# Antibody substitutions against a DUF2508 family protein

The target is a DUF2508 family protein from Clostridia.

Target sequence: MDWDKEIRFLKKLLKQYKSEFDRLVRNGKTYEYENINEYHRKVFERELIIQNIESRIELCKNRRLL

Starting antibody Fv, numbered sequentially along each chain: VH: QVQLVQSGAEVKKPGSSVKVSCKASGGSISDYAISWVRQAPGQGLEWMGWIIAYNGNTNYAQKFQGRVIITADESSNTAYMELNSLKSEDTAVYYCAKLVPRIVKVGGRYHYYNDMIWGQGTMVTVSS VL: DIVLTQTPLSLPVSLGDQASISCRSSQSLLTDSGNNYLHWYLQKPGQSPKLLIYKVSNRASGVPDRFSGSGSGTDFTLKISRVEAEDLGVYFCSQSTYNFRYTFGAGTKLELK

Predicted complex (target, then binder):
């Protein structure tokens, strides 16, 4: 496995999800959701995905050292 | 506003199991993570795991993997934590806690954080 | 799992004193997106814990400005500029860096001399 290539891919994915999360927080709160529970679920799910990608990056960095 | 009400105190023998309930009112458990955290007398906080009610996905702390089962029942709006093979060191107050996204406006910008809404706690005493 | 080490475990003060509590992480909490998922909670006697500071330095809603957090990576500090009676209790640092898998420090009891 080319760990540097995998890390670069994951960082691009992270940037995409972070940008989408920031827009969700900034733009989706006030007028786009009729169900506040659905909005809160989406916010939580996006942050969980971001933290998972960050975990995968950390795993790749550890494996690269081996 | 969401409130979490937990089942009453329990006294258990070593080797048995306990199942603590956590009923939400004023909101649904279906869209958020419900965490379980315990606190032994005079000790600190210890995260046990969480569940996402609508899909049943769980995540358990390494210490409790294999002994804890966290479940949710959407129809009753209730989450459950079952801890098996109880020992005296499992004596603690067990809390359920619901992660609540908060979005606040500071200096013209929106900021996001996760607050927690905690149940009142359930004392579980494990004694021979 | 990530271990958090708090110092001191007991902090006797007089009202009006400054207080400082340290939290050290077994590994860096600074993620590739630039987040530091280090939080501070206060548990007053007989109560559930409450969030005080999130992501190192941000006060939760309703938290007075005498509370401040700082640090990065592995070393974090909570400061109280002037301790009031309502600030007494046990302070916990906590981290939620990966997949919301929380760990907590052992706590620091802020108590009167």
């Amino acid at each position: 496995m080319d760990w540097d290539k995998e890390i670069r891919f994951l960082k691009k994915l992270l940037k995409q999800y972070k940008s989408e999360f920031d827009r969700l927080v900034r733009n989706g709160k006030t007028y786009e959701y009729e169900n506040i529970n659905e909005y809160h679920r989406k916010v939580f799910e996006r942050e969980l995905i971001i933290q998972n990608i960050e975990s995968r990056i950390e795993l790749c960095k550890n494996r690269r050292l081996l | 506003q969401v409130q979490l009400v937990q089942s009453g105190a329990e006294v258990k023998k070593p080797g048995s199991s306990v199942k603590v309930s956590c009923k939400a009112s004023g909101g649904s458990i279906s869209d958020y993570a419900i965490s379980w955290v315990r606190q032994a007398p005079g000790q600190g906080l210890e995260w046990m795991g969480w569940i996402i009610a609508y899909n049943g996905n769980t995540n358990y702390a390494q210490k409790f993997q294999g002994r804890v089962i966290i479940t949710a029942d959407e129809s009753s709006n209730t989450a459950y934590m079952e801890l098996n093979s109880l020992k005296s060191e499992d004596t603690a107050v067990y809390y359920c806690a619901k992660l609540v996204p908060r979005i606040v406006k500071v200096g013209g910008r929106y900021h996001y954080y996760n607050d927690m809404i905690w149940g009142q706690g359930t004392m579980v005493t494990v004694s021979s | 799992d990530i271990v958090l080490t708090q110092t001191p475990l007991s902090l006797p003060v007089s009202l009006g004193d400054q207080a400082s509590i340290s939290c050290r992480s077994s590994q860096s909490l600074l993620t590739d997106s630039g987040n530091n998922y280090l939080h501070w909670y206060l548990q007053k006697p007989g109560q559930s814990p409450k969030l005080l500071i999130y992501k190192v330095s941000n006060r939760a809603s309703g938290v007075p400005d005498r509370f401040s957090g700082s640090g990065s990576g592995t070393d974090f500090t909570l400061k109280i500029s002037r301790v009031e009676a309502e600030d007494l209790g046990v302070y916990f640092c906590s981290q939620s860096t990966y997949n919301f898998r929380y760990t907590f420090g052992a706590g620091t009891k802020l108590e009167l001399k």

All structures, and all verdicts on whether binding rises, falls or holds, are computed rather than measured.

## 1. VH Asp31→Tyr

Problem: Would VH Asp31→Tyr, in CDR-H1, change binding relative to the starting parent?

Solution: Yes, predicted binding is stronger. Aspartate packs against target Asn37 and Arg41, forming a salt bridge with the latter. Tyrosine gives up the bridge, keeps the packing and also reaches Glu38. A neutral residue may suit this patch of mixed charge better. This mutant becomes the parent.

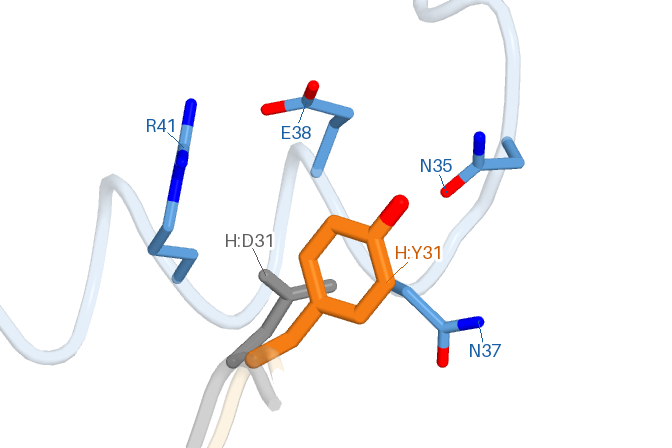
VH Asp31→Tyr, with the old side chain gray, the new one orange, and target residues including Asn37, Glu38 and Arg41 blue. Only one of the repeated predictions is pictured each time, with dashes for its possible hydrogen bonds; the description keeps to bonds found in a majority of the models.

## 2. VL Asn35→His

Problem: The claim is that VL Asn35→His, in CDR-L1, improves on the parent. Agree or disagree?

Solution: Disagree; predicted binding is about equal. Asparagine only grazes target Glu54, and histidine only grazes Lys18, so little seems at stake. Asn35 stays.

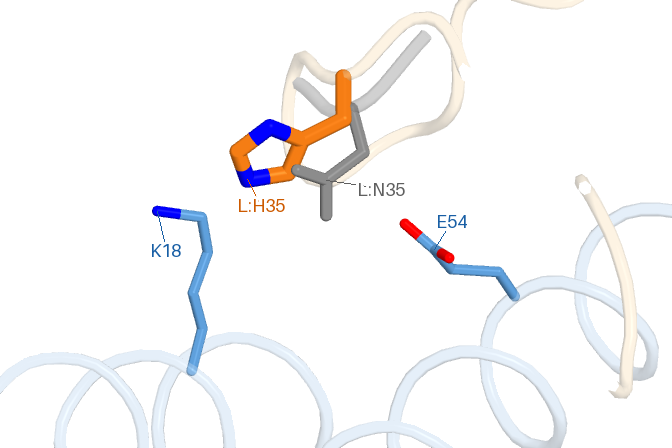
VL Asn35→His near target Lys18 and Glu54.

## 3. VL Phe100→Leu

Problem: Could you say whether VL Phe100→Leu, in CDR-L3, is favourable?

Solution: It is predicted to be neutral. Leucine keeps phenylalanine's packing on target Phe44, Leu48 and Gln51 and its backbone hydrogen bond to Gln51. It loses Glu47, and VH Tyr112 loses target Val25, but a smaller hydrophobic residue apparently suffices. Phe100 stays.

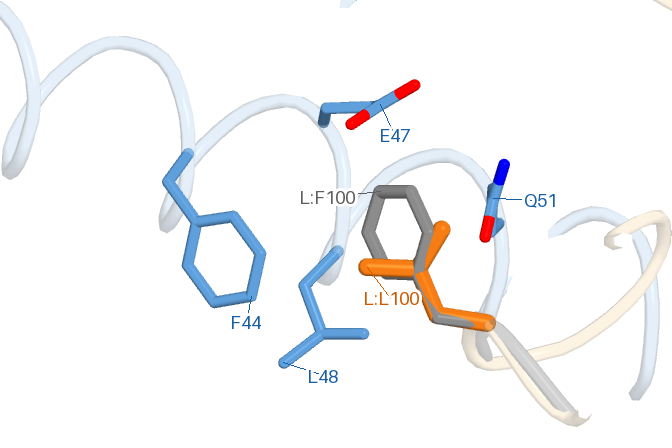
VL Phe100→Leu beside target Phe44, Glu47, Leu48 and Gln51.

## 4. VL Tyr98→Ile

Problem: Would VL Tyr98→Ile, in CDR-L3, bind any differently from the parent?

Solution: Yes, more weakly in the model. Tyrosine lies against target Glu54, Ser55 and Glu58, with a backbone hydrogen bond to Gln51. Isoleucine merely brushes Gln51 and Ser55, probably lacking the ring's reach and flat face. New polar bonds from VL Tyr37 and Lys55 to target Glu47 do not compensate. Tyr98 stays.

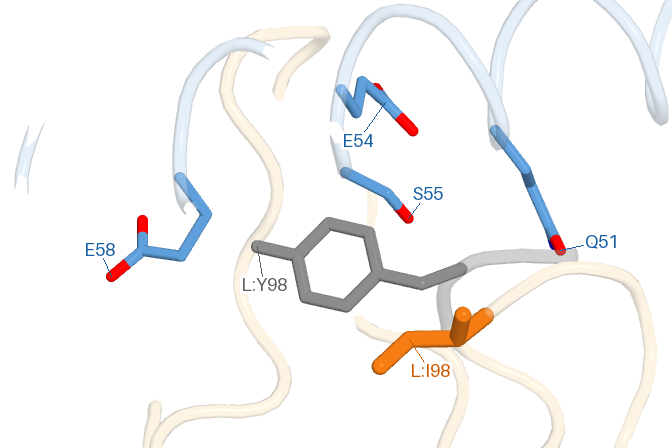
VL Tyr98→Ile beside target Gln51, Glu54, Ser55 and Glu58.

## 5. VH Tyr31→Asn

Problem: Suppose someone claims that VH Tyr31→Asn binds better than the parent. Do you agree?

Solution: No, the two are predicted to be about equal. Asparagine loses target Glu38 but still packs on Asn37 and Arg41, and adds a hydrogen bond to Arg41. This suggests that shedding aspartate's charge matters more than gaining a ring. Tyr31 stays.

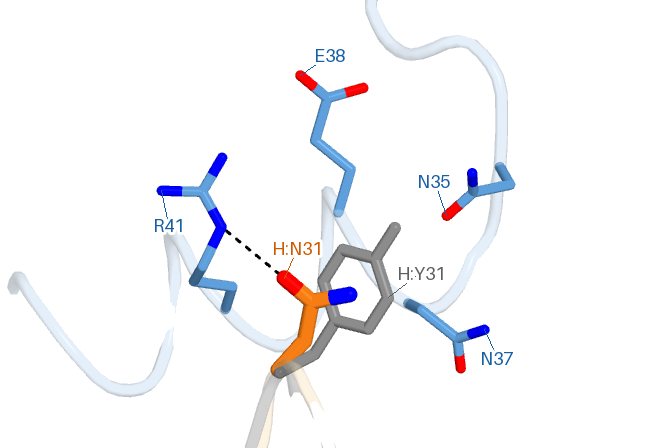
VH Tyr31→Asn beside target Asn37, Glu38 and Arg41.

## 6. VL Thr31→His

Problem: Is VL Thr31→His, in CDR-L1, a favourable substitution?

Solution: No, it is predicted to be unfavourable. Threonine packs on and hydrogen-bonds to target Glu54. Histidine packs on Glu54 and Gln51 without that bond. VL Ser33 also loses target Leu14 and Lys18, and VL Tyr37 loses Gln51, so the bulkier ring may unsettle the loop. Thr31 stays.

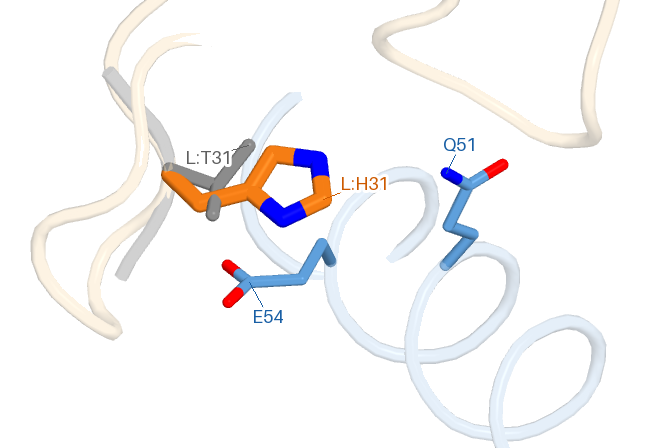
VL Thr31→His beside target Gln51 and Glu54.

## 7. VH Arg109→Asn and VL Tyr98→Arg

Problem: Would VH Arg109→Asn, in CDR-H3, together with VL Tyr98→Arg alter binding?

Solution: Yes, predicted binding is weaker. Neither residue at VH 109 makes a lasting target contact. VL Arg98 keeps the backbone bond to target Gln51 but loses the packing on Glu54, Ser55 and Glu58, and forms no salt bridge. The missing ring is the likelier cause, though neither substitution is tested alone. Both are dropped.

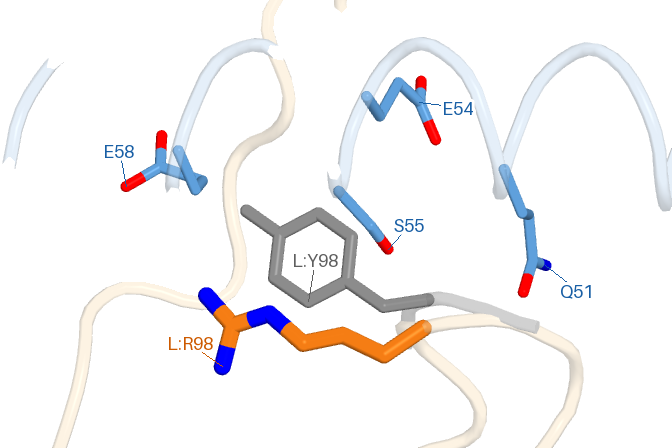
VL Tyr98→Arg beside target Gln51, Glu54, Ser55 and Glu58.

## 8. VH Tyr54→Trp and VH Tyr112→His

Problem: The claim is that VH Tyr54→Trp, in CDR-H2, with VH Tyr112→His, in CDR-H3, beats the parent. Agree or disagree?

Solution: Agree; predicted binding is better. Tryptophan keeps the packing on target Arg41 and Glu45 and the hydrogen bond to Glu45, and its larger ring reaches Phe44. Histidine loses Val43 but retains Phe21, Val25 and Glu47, including the hydrogen bond to Glu47. This mutant alone cannot divide the credit. It becomes the parent.

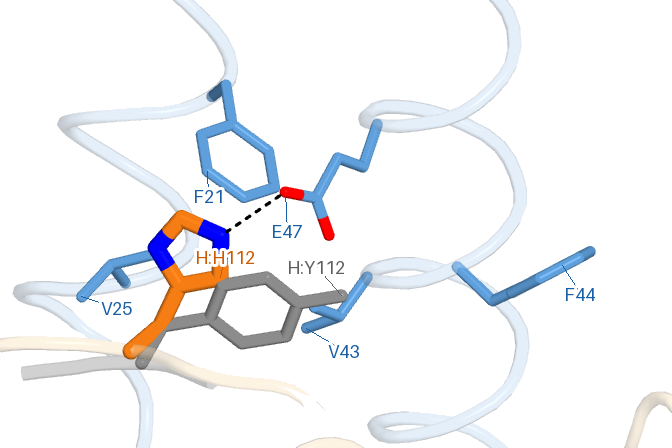
VH Tyr112→His among target Phe21, Val25, Val43 and Glu47.

## 9. VH Tyr31→Lys and VL Phe100→Leu

Problem: Could you tell me whether combining VH Tyr31→Lys and VL Phe100→Leu is favourable?

Solution: No, the model finds it unfavourable. Lysine keeps target Asn37 but loses Glu38 and Arg41, while neighbouring VH Tyr32 loses its hydrogen bonds to Asn37 and His40. Leucine again loses Glu47. Since leucine alone is neutral in an earlier parent, suspicion falls on lysine, perhaps repelled by target Arg41. Both are dropped.

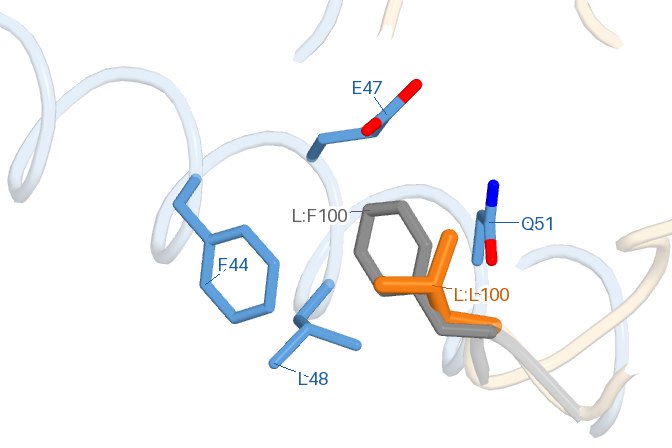
VL Phe100→Leu beside target Phe44, Glu47, Leu48 and Gln51.

## 10. VH Tyr31→Asn

Problem: Would VH Tyr31→Asn make a difference in the current parent?

Solution: No, essentially none is predicted. Asparagine now packs only on target Asn37, giving up Glu38 and Arg41. Lysine has the same lone partner, which hints that charge matters more here than contact area. Tyr31 stays.

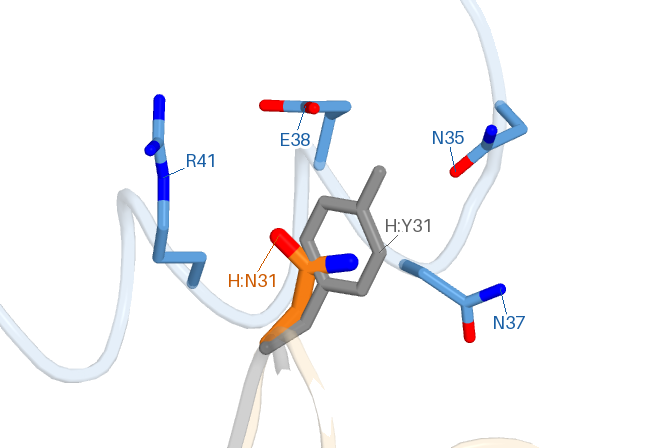
VH Tyr31→Asn near target Asn37, Glu38 and Arg41.

## 11. VH Tyr110→Leu

Problem: VH Tyr110→Leu, in CDR-H3, is claimed to improve binding. Do you agree?

Solution: No, predicted binding is about equal. Both residues pack on target Val25 and Arg26, so this contact does not seem to need a ring. Tyr110 stays.

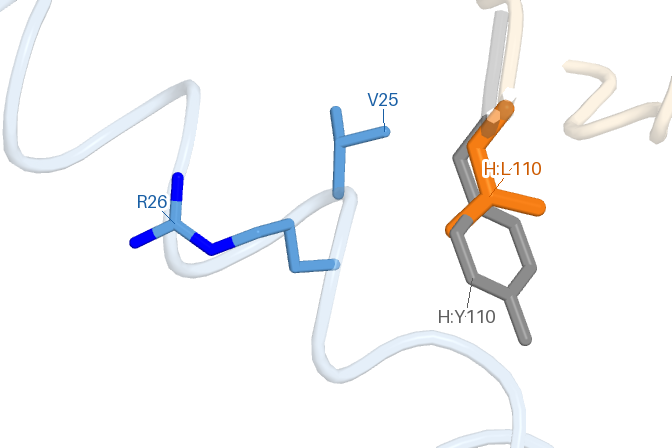
VH Tyr110→Leu beside target Val25 and Arg26.

## 12. VL Tyr98→Phe

Problem: Is VL Tyr98→Phe favourable for binding?

Solution: It is neutral in the model. Phenylalanine preserves the packing on target Glu54, Ser55 and Glu58. Together with the isoleucine and arginine mutants, this suggests that the ring matters and the hydroxyl is dispensable. Tyr98 stays.

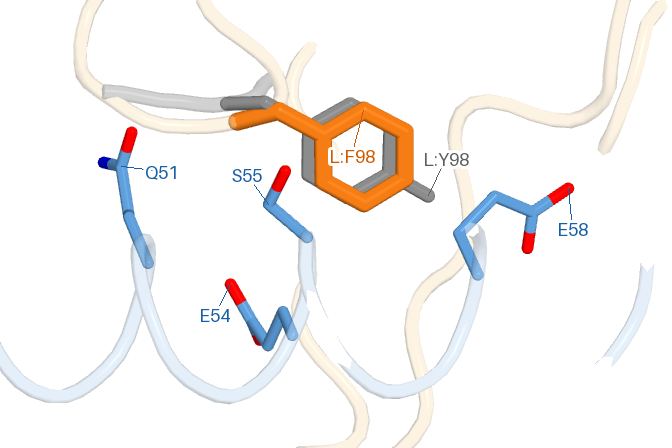
VL Tyr98→Phe beside target Glu54, Ser55 and Glu58.

## 13. VH Val100→Tyr

Problem: Would VH Val100→Tyr, in CDR-H3, bind differently from the parent?

Solution: No, predicted binding is essentially unchanged. Valine hardly reaches target His40, whereas tyrosine packs against it. The added contact brings no evident gain, perhaps because VH Tyr32 already engages His40. Val100 stays.

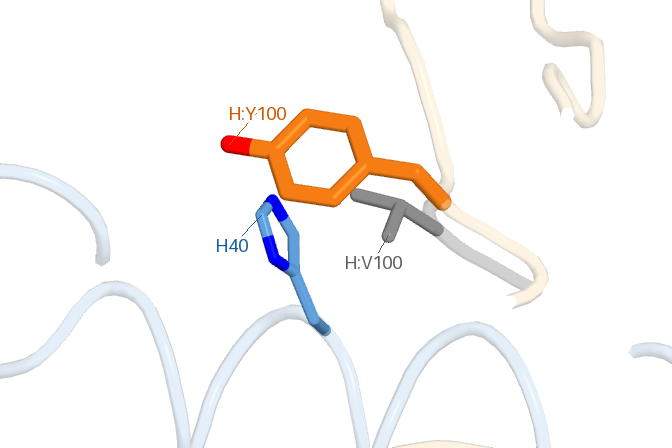
VH Val100→Tyr beside target His40.

## 14. VH His112→Tyr

Problem: The claim is that reverting VH His112→Tyr improves the parent. Agree or disagree?

Solution: Disagree; predicted binding is worse. Tyrosine keeps target Phe21 and Glu47, trades Val25 for Val43, and loses the hydrogen bond to Glu47. The compact imidazole may fit better beside this acid, although tyrosine makes that bond in earlier designs, so the bond is not a full explanation. This reversion isolates His112 as a contributor, and it stays.

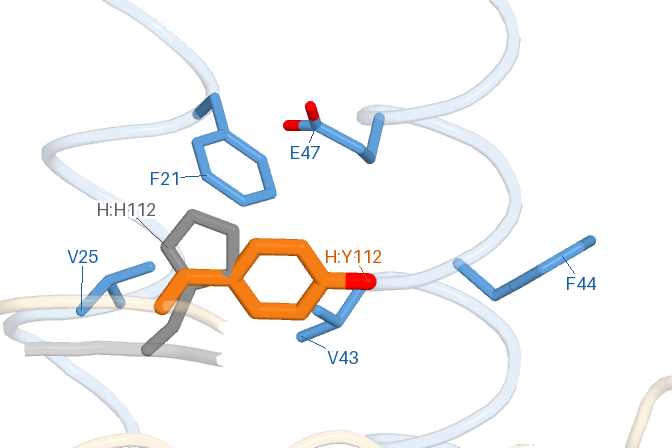
VH His112→Tyr among target Phe21, Val25, Val43 and Glu47.

## 15. VL Tyr37→Arg

Problem: Could you say whether VL Tyr37→Arg, in CDR-L1, is favourable?

Solution: Yes, it is predicted to be favourable. Tyrosine packs on target Gln51. Arginine keeps that contact and forms salt bridges with Glu47 and Glu54, which flank Gln51 on the same helical face. VL Asn35 also gains a hydrogen bond to target Glu54. A long, positive side chain appears well matched to this acidic stretch. This mutant becomes the parent.

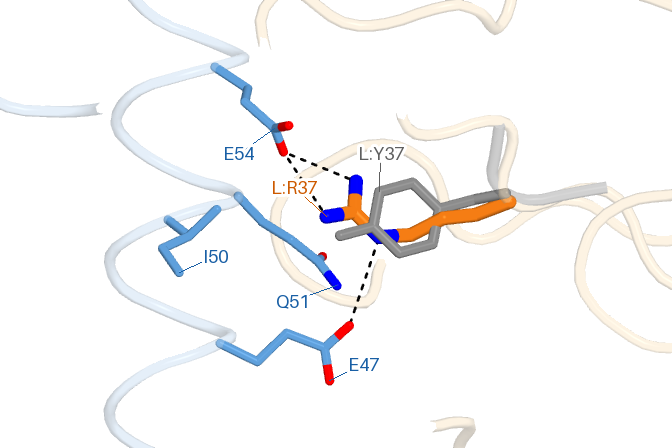
VL Tyr37→Arg beside target Glu47, Gln51 and Glu54.

## 16. VH Tyr110→Arg

Problem: Would VH Tyr110→Arg change binding?

Solution: No, essentially no change is predicted. Arginine keeps the packing on target Val25 and Arg26 and adds a hydrogen bond to the Arg26 backbone. As with leucine, preserving the packing seems to be enough. Tyr110 stays.

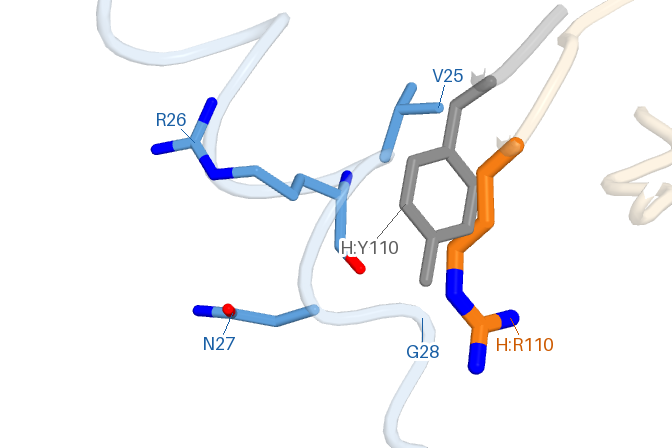
VH Tyr110→Arg beside target Val25 and Arg26.

## 17. VH Trp54→Tyr

Problem: Reverting VH Trp54→Tyr is claimed to improve binding. Do you agree?

Solution: No, predicted binding is about equal. Tyrosine keeps target Arg41 and Glu45, including the hydrogen bond to Glu45. It loses Phe44, which VH Leu99 now contacts. Either ring seems to serve, pointing to His112 as the main source of the gain in mutant 8. Trp54 stays.

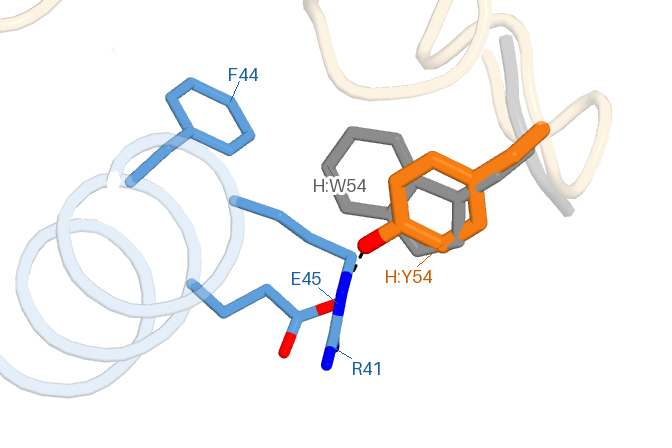
VH Trp54→Tyr beside target Arg41, Phe44 and Glu45.

## What this target wants from a binder

The best design is mutant 15, carrying VH Asp31→Tyr, Tyr54→Trp and Tyr112→His and VL Tyr37→Arg. It is predicted to bind far better than the starting antibody, with a confidently modelled interface.

Final sequence: VH: QVQLVQSGAEVKKPGSSVKVSCKASGGSISYYAISWVRQAPGQGLEWMGWIIAWNGNTNYAQKFQGRVIITADESSNTAYMELNSLKSEDTAVYYCAKLVPRIVKVGGRYHHYNDMIWGQGTMVTVSS VL: DIVLTQTPLSLPVSLGDQASISCRSSQSLLTDSGNNRLHWYLQKPGQSPKLLIYKVSNRASGVPDRFSGSGSGTDFTLKISRVEAEDLGVYFCSQSTYNFRYTFGAGTKLELK

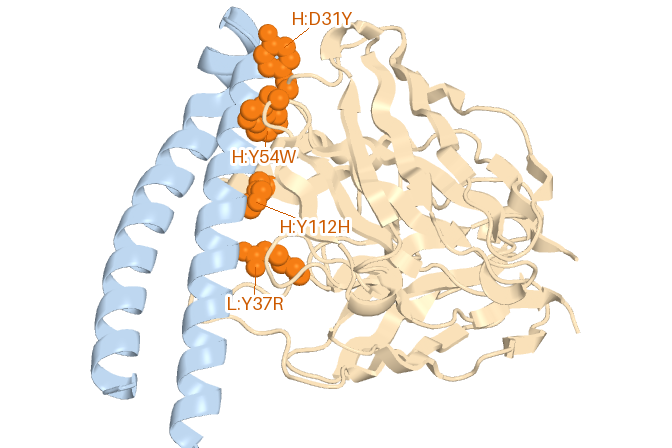
The final complex, with the target pale blue, the binder pale orange, and side chains that differ from the start as orange spheres.

The predictions favour hydrophobic cover for target Phe44 and Leu48, supplied by VH Ala33, Trp50, Ile52 and Trp54 and VL Phe100. Tyrosine also serves at VH 54, and leucine at VL 100.

Along target Glu47, Gln51 and Glu54, they favour well-placed positive charge and hydrogen-bond donors: arginine at VL 37, histidine over tyrosine at VH 112, and a small threonine at VL 31. VL 98 needs an aromatic ring against target Glu54, Ser55 and Glu58, while VH 31 does best with neutral tyrosine or asparagine. VH 100, VH 110 and VL 35 tolerate the alternatives tried.

The predictions argue against aspartate at VH 31, histidine at VL 31 and isoleucine at VL 98. Lysine at VH 31 and arginine at VL 98 are also probably best avoided, though each is tested only alongside another substitution.